Q: The target is an AMP-dependent synthetase/ligase domain-containing protein from Lachnospiraceae.

Target sequence: MVRKKIGVVMETIQEKIEKSFKENSPRIAIKKGEKNTTYSELYNEVKILSFNISNVWPEQRKYLLVWCDEIENTIKALLACLLSNNIAIPISKDYTEERIQHLQETYTIDGILVDRDKKMVLKILDF

Starting minibinder: QNDLDDQPSVFGPDGRFKDLPPKRRKAAEDFMKENGIKPSDVGPNSLIDVSEELGLLIFLDKNGNLQIYVREDASQ

Predicted starting complex, target first:
Amino acid sequence: MVRKKIGVVMETIQEKIEKSFKENSPRIAIKKGEKNTTYSELYNEVKILSFNISNVWPEQRKYLLVWCDEIENTIKALLACLLSNNIAIPISKDYTEERIQHLQETYTIDGILVDRDKKMVLKILDF
Amino acid sequence: QNDLDDQPSVFGPDGRFKDLPPKRRKAAEDFMKENGIKPSDVGPNSLIDVSEELGLLIFLDKNGNLQIYVREDASQ
């Protein structure tokens, strides 16, 4: 829902991000040294992942760990969480399972996104 | 016990530059400075988050464009 303020219709963060993908399709979205990734290269994967997250948690506002080996997959997961109106908690690939269990005991964690064989895999943590 | 400086980064739809905890705000500002990004390019109510651990900065600029920066490891 967009709330009108001083005669201006305010866009949601999700609407702004979708617009940014559409308007900047051939332009660079990620700058990492000599490696650049365009908005179009990200969009399809982010959209699919966002759809999958929404199917699992249609109620939204879930806390999802992001534990990936590749930074590009981390970025995809963060954006997919945003587009599905969820909260991402990105952690270093060097975290141990013991440290992840500590996070689960300290905070409400509803799931985890990981990469495997260079692909994103959604893994649901029930507790 | 609850040391906010040691908490993992949280990236959500309600994250705003004005609401960043002090150490995370300084990290974001330093990261922005490294890349020639002025606070006026972001704004206090803009979506922003930073992870020093991952070398990652994400924000919506004043024009509504999503910007993503990844720091190089050689910056050590």

All structures and binding outcomes here come from computed models of the complex, not from measurements.

What happens with G12M, V70E and E72H together?

A: The binder's Val70 rests against target Ile71, its Gly12 grazes target Leu82, Asn86 and Ile87, and its Glu72 has no stable contact. Predicted binding is greatly reduced, and the binder cannot be placed reliably. A charge beside Ile71 or crowding at position 12 could be responsible. The starting design remains the parent, on which further changes are made.

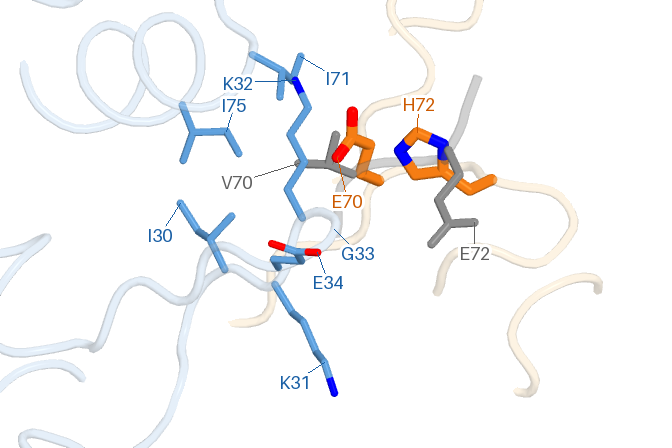
V70E and E72H near target Ile30, Gly33, Ile71 and Ile75, with old side chains gray, new ones orange and target residues blue. Dashes in these pictures mark polar contacts in a single prediction; the description keeps to bonds found in a majority of the models.

Q: What about E53L, L54F and L66K?

A: Binder Glu53 and Leu54 lie against target Ser92 and Pro90, respectively. Binder Leu66 touches target Leu79, and its backbone hydrogen-bonds to Ser20 and Tyr39. The modelled interface deteriorates sharply, leaving no trustworthy pose. Burying lysine beside a leucine is a plausible cause, though the changes are not separated.

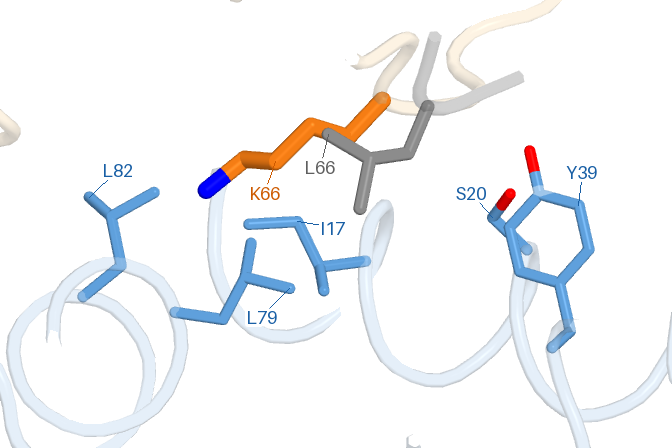
L66K laid onto the parent's pose, near target Ile17, Ser20, Tyr39, Leu79 and Leu82.

Q: And S9R, F11L, G64F and I68V?

A: Binder Ser9 meets target Pro90, while Phe11 sits on target Leu78 and Leu82 and bonds to the Ala88 backbone. Binder Gly64 skims target Lys16 and Ser20, and Ile68 contacts target Ile30 and Ile75. Predicted binding is much reduced. With no dependable pose, the loss cannot be assigned to any one change.

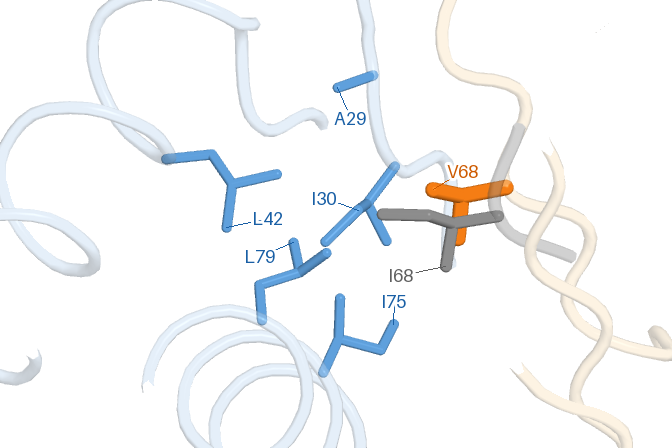
I68V among target Ala29, Ile30, Leu42, Ile75 and Leu79.

Q: How does G64D fare alone?

A: Gly64, in the binder's third strand, has no side chain to offer target Lys16 or Ser20. Predicted binding is improved, and this design becomes the parent. Asp64 lies against Lys16 and forms a salt bridge with it, which probably outweighs repulsion from nearby target Glu11. Elsewhere, binder Phe11 gains target Pro90, and binder Leu47 loses target Leu82.

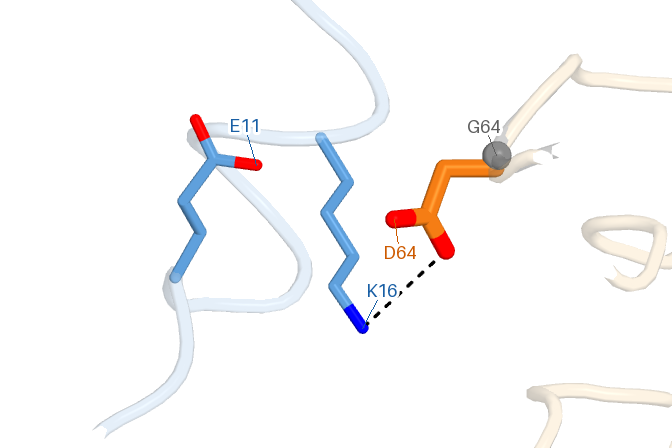
G64D beside target Glu11 and Lys16.

Q: What does R16A do?

A: The binder's Arg16 reaches from a loop onto target Ile13. With alanine, the modelled interface deteriorates. Ala16 keeps no stable contact, and binder Phe11 trades target Pro90 for Leu82. The long hydrocarbon stem of arginine may give Ile13 cover that a methyl group cannot.

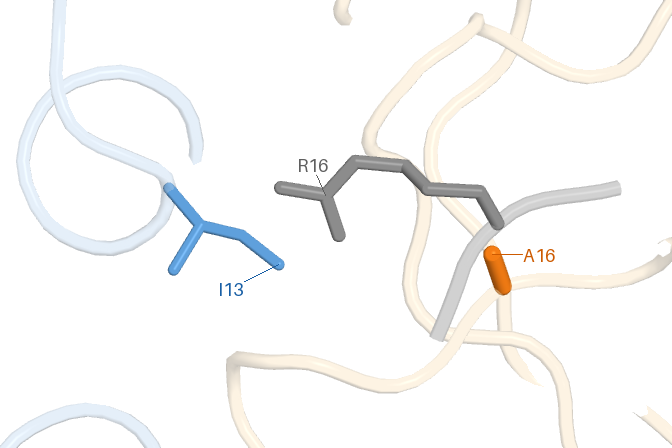
R16A beside target Ile13.

Q: And D3P?

A: Asp3 sits in the binder's opening loop without a regular partner on the target. Predicted binding is essentially unchanged, so the parent stays. Pro3 finds no partner either, which may explain the tolerance, although binder Phe11 again shifts from target Pro90 to Leu82.

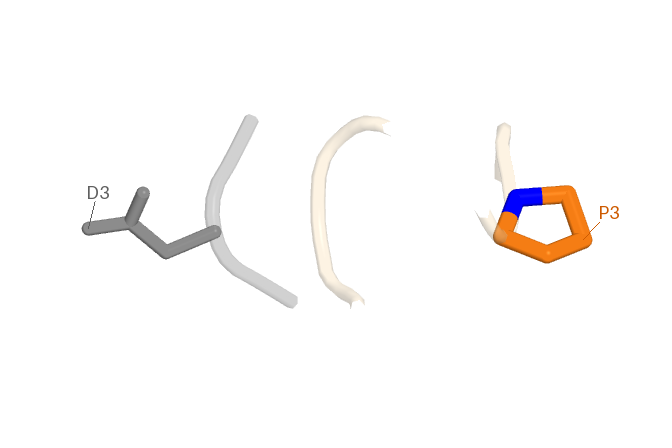
D3P with the old binder laid onto the new pose and no target residue close enough to draw.

Q: What about D6G, in the same loop?

A: Binder Asp6 only brushes target Tyr107. The modelled interface improves, and D6G is carried forward. Gly6 makes no consistent contact in this design, so the contacts do not explain the gain. Extra backbone freedom is one possibility.

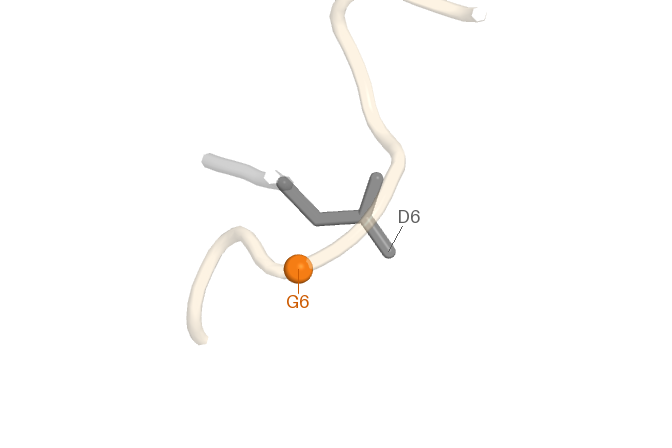
D6G, with no target residue near enough to show.

Q: How does L47P turn out?

A: Leu47, in a binder loop, leans on target Ile13. Predicted binding is about unchanged, and the design is set aside. Pro47 still meets Ile13. Binder Asp5 gains target Ser92 and Tyr95, and Gly6 bonds to the backbone of target Pro90. Meanwhile, binder Pro8 loses target Leu103, and Phe11 loses target Leu78 and Ala88. These shifts may cancel out.

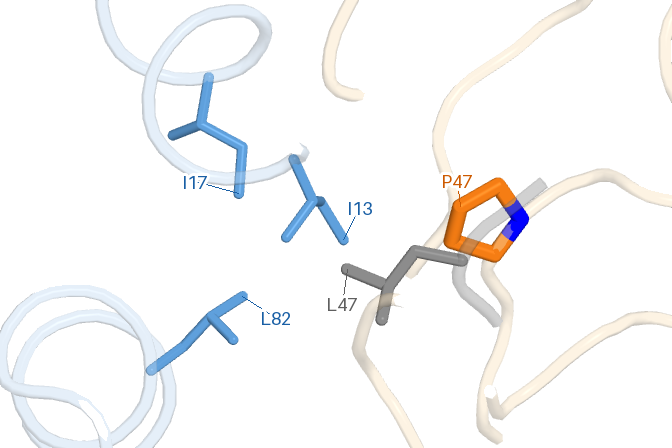
L47P near target Ile13, Ile17 and Leu82.

Q: And Y69I?

A: Tyr69 is in the binder's third strand and has no lasting contact with the target. Predicted binding is reduced. Ile69 has none either, so the contacts offer no explanation. Tyrosine might support the fold that positions its neighbours, Ile68 and Val70.

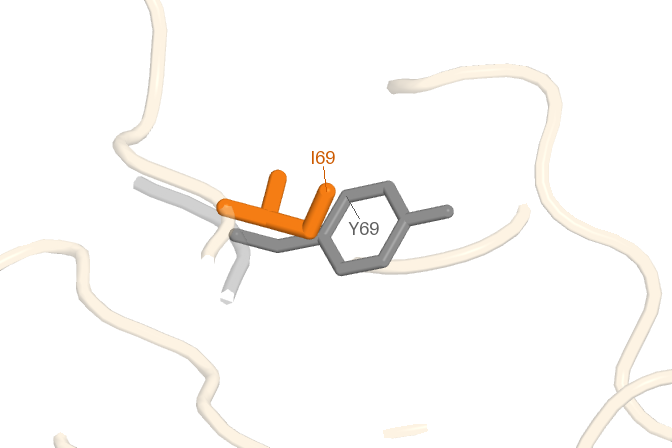
Y69I, with no target residue within drawing distance.

Q: What comes of P13Q, D14Q, R16L and I68K?

A: Binder Pro13 touches target Leu82, Asp14 forms a salt bridge with target Arg61, Arg16 covers target Ile13, and Ile68 meets target Ile75. The modelled interface deteriorates severely, with no reliable placement. Glutamine cannot keep the salt bridge, and lysine brings charge to a nonpolar patch. Either could contribute, as could the other changes.

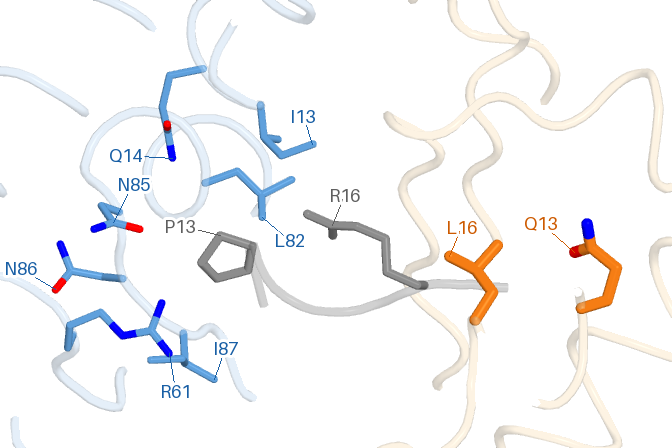
P13Q and R16L laid onto the parent's pose, near target Ile13, Arg61, Leu82 and Asn85.

Q: What does N65R do?

A: In the parent, the binder's Asn65 lightly touches target Ser20, Glu23 and Asn24. Arginine reduces predicted binding. It merely grazes Ser20 and forms no salt bridge with Glu23, while binder Pro8 loses target Tyr107 and binder Arg16 loses target Ile13. The longer side chain may disturb how the binder sits.

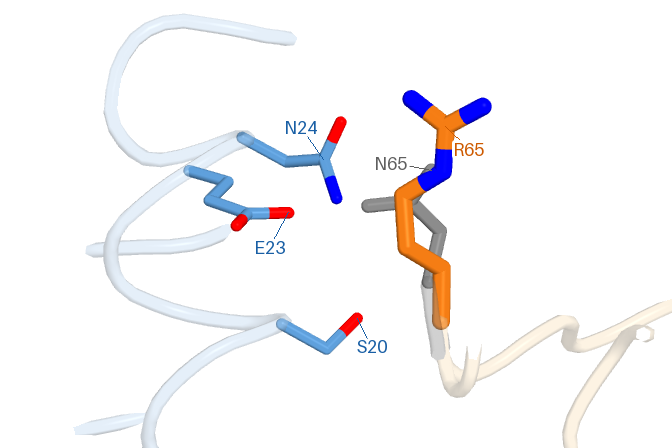
N65R beside target Ser20, Glu23 and Asn24.

Q: And E53D, L54F, D64P and L66A together?

A: Binder Glu53 touches target Ser92, Leu54 touches target Pro90 and Ser92, and Asp64 pairs with target Lys16. Binder Leu66 nestles among target Phe21, Tyr39 and Leu79, with its backbone bonded to Ser20 and Tyr39. There is a large reduction in predicted binding, and no credible pose emerges. Proline removes a charge and may distort the strand, while alanine probably leaves a cavity, but their separate effects are unknown.

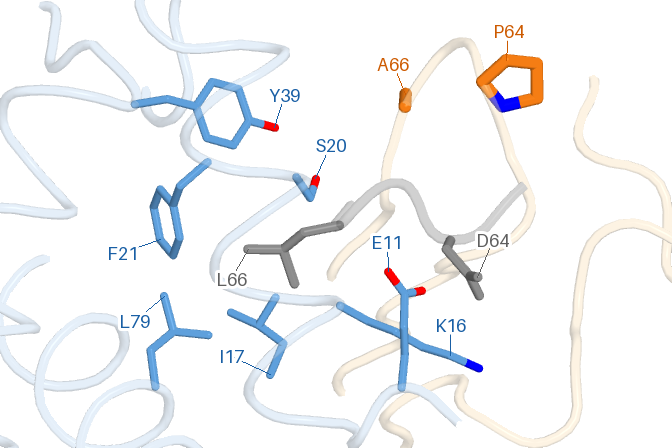
L66A and D64P laid onto the parent's pose, near target Lys16, Phe21, Tyr39 and Leu79.

Q: What about Q7E, V10Y, D49L and Q67E?

A: Binder Gln7 skims target Tyr107, and Val10 skims target Ile87 and Ala88. Binder Asp49 and Gln67 have no regular partners. Predicted binding is improved, making this the new parent.

Tyr10 now lies against target Tyr63, Ile87 and Ile89, and Leu49 reaches target Pro90, while the new glutamates make only glancing contact. Binder Leu47 regains target Leu82 and Ile68 regains target Ile30, though Pro8 leaves target Ile89 and Leu103. Better coverage of nonpolar surface is the likely reason, but no single change can be credited.

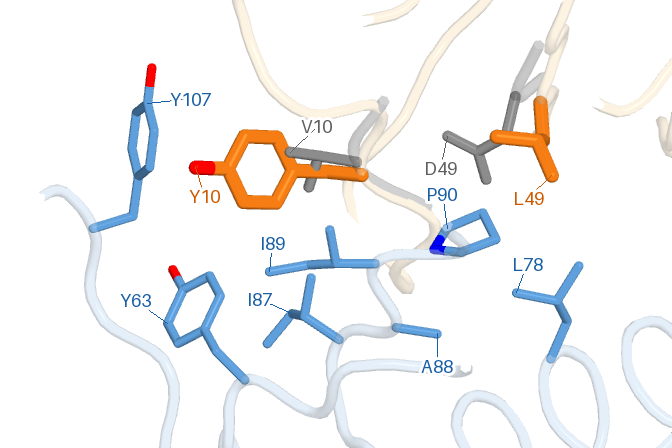
V10Y and D49L near target Tyr63, Leu78, Ile87, Ile89 and Pro90.

Q: How do G43N, L47P and S51D fare?

A: Binder Leu47 rests on target Ile13 and Leu82, while binder Gly43 and Ser51 make no stable contact. The modelled interface improves, and all three changes join the parent. Pro47 keeps the leucine's partners, Asn43 brushes target Lys16, and Asp51 brushes target Pro90.

Binder Pro13 gains target Asn85, Leu49 gains target Leu78, and Glu53 hydrogen-bonds to target Ser92. Binder Leu60 and Val70 lose target Ile13 and Ile71, respectively. Since L47P alone is neutral in an earlier parent, the gain may depend on the other changes or on the new background.

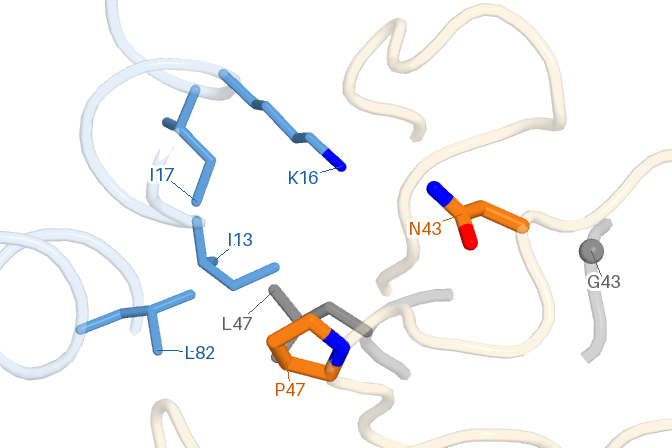
L47P and G43N near target Ile13, Lys16, Ile17 and Leu82.

Q: What happens with D64E?

A: Binder Asp64 forms its salt bridge with target Lys16, close to target Glu11. The change leaves predicted binding roughly unchanged, and aspartate stays. Glu64 keeps the same contacts, although binder Glu53 loses its hydrogen bond to target Ser92. The negative charge seems to matter more than side-chain length.

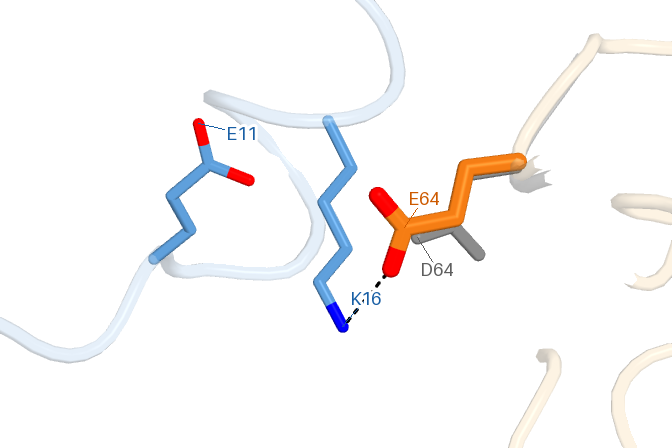
D64E beside target Glu11 and Lys16.

Q: And F11L by itself?

A: Binder Phe11 covers target Leu78 and Leu82 and shares a backbone hydrogen bond with target Ala88. Predicted binding is essentially unchanged, so the parent keeps phenylalanine. Leu11 preserves these interactions, suggesting that an aromatic ring is optional here. Binder Glu7 replaces Gly6 in bonding to target Tyr107, and Pro8 gains target Ile89, while Tyr10 loses target Tyr63 and Pro13 loses target Asn85.

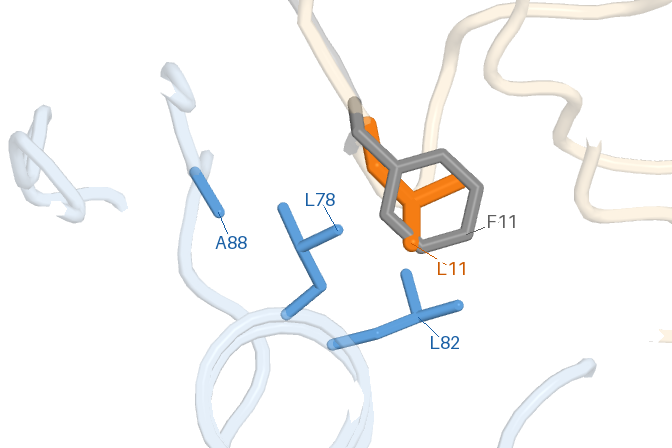
F11L near target Leu78, Leu82 and Ala88.

Q: Which design is best overall?

A: It carries D6G, Q7E, V10Y, G43N, L47P, D49L, S51D, G64D and Q67E. Its predicted binding is greatly improved over the start, and its interface is modelled with confidence.

Final sequence: QNDLDGEPSYFGPDGRFKDLPPKRRKAAEDFMKENGIKPSDVNPNSPILVDEELGLLIFLDKNDNLEIYVREDASQ

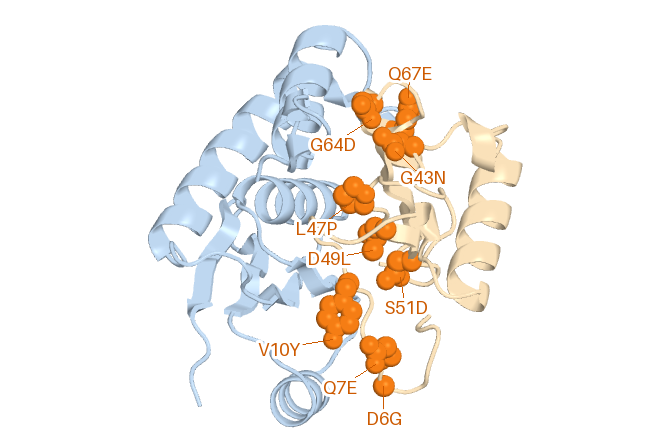
The whole final complex, with the target pale blue, the binder pale orange and side chains that differ from the start as orange spheres.

Q: What does this target want from a binder?

A: The predictions favor nonpolar cover for its hydrophobic helices and strands. Binder position 11 accepts phenylalanine or leucine against target Leu78 and Leu82, and position 47 accepts proline or leucine against target Ile13. Binder Leu66 fits among target Phe21, Tyr39 and Leu79, while binder Leu56 and Ile68 cover target Ile75. As part of a group of changes, tyrosine at 10 and leucine at 49 are favored, adding cover around target Tyr63, Ile87, Ile89 and Pro90.

Polar contacts complete the modelled interface. Binder positions 11 and 66 make backbone hydrogen bonds, and Asp14 pairs with target Arg61. The best-supported charge preference is for aspartate or glutamate at binder position 64, facing target Lys16.

The predictions disfavor the binder changes R16A, N65R and Y69I, the last despite lying off the interface. They also argue against charges at binder positions 66, 68 and 70, shrinking Leu66 or Ile68, or enlarging Leu54, although that evidence comes only from designs with several changes at once.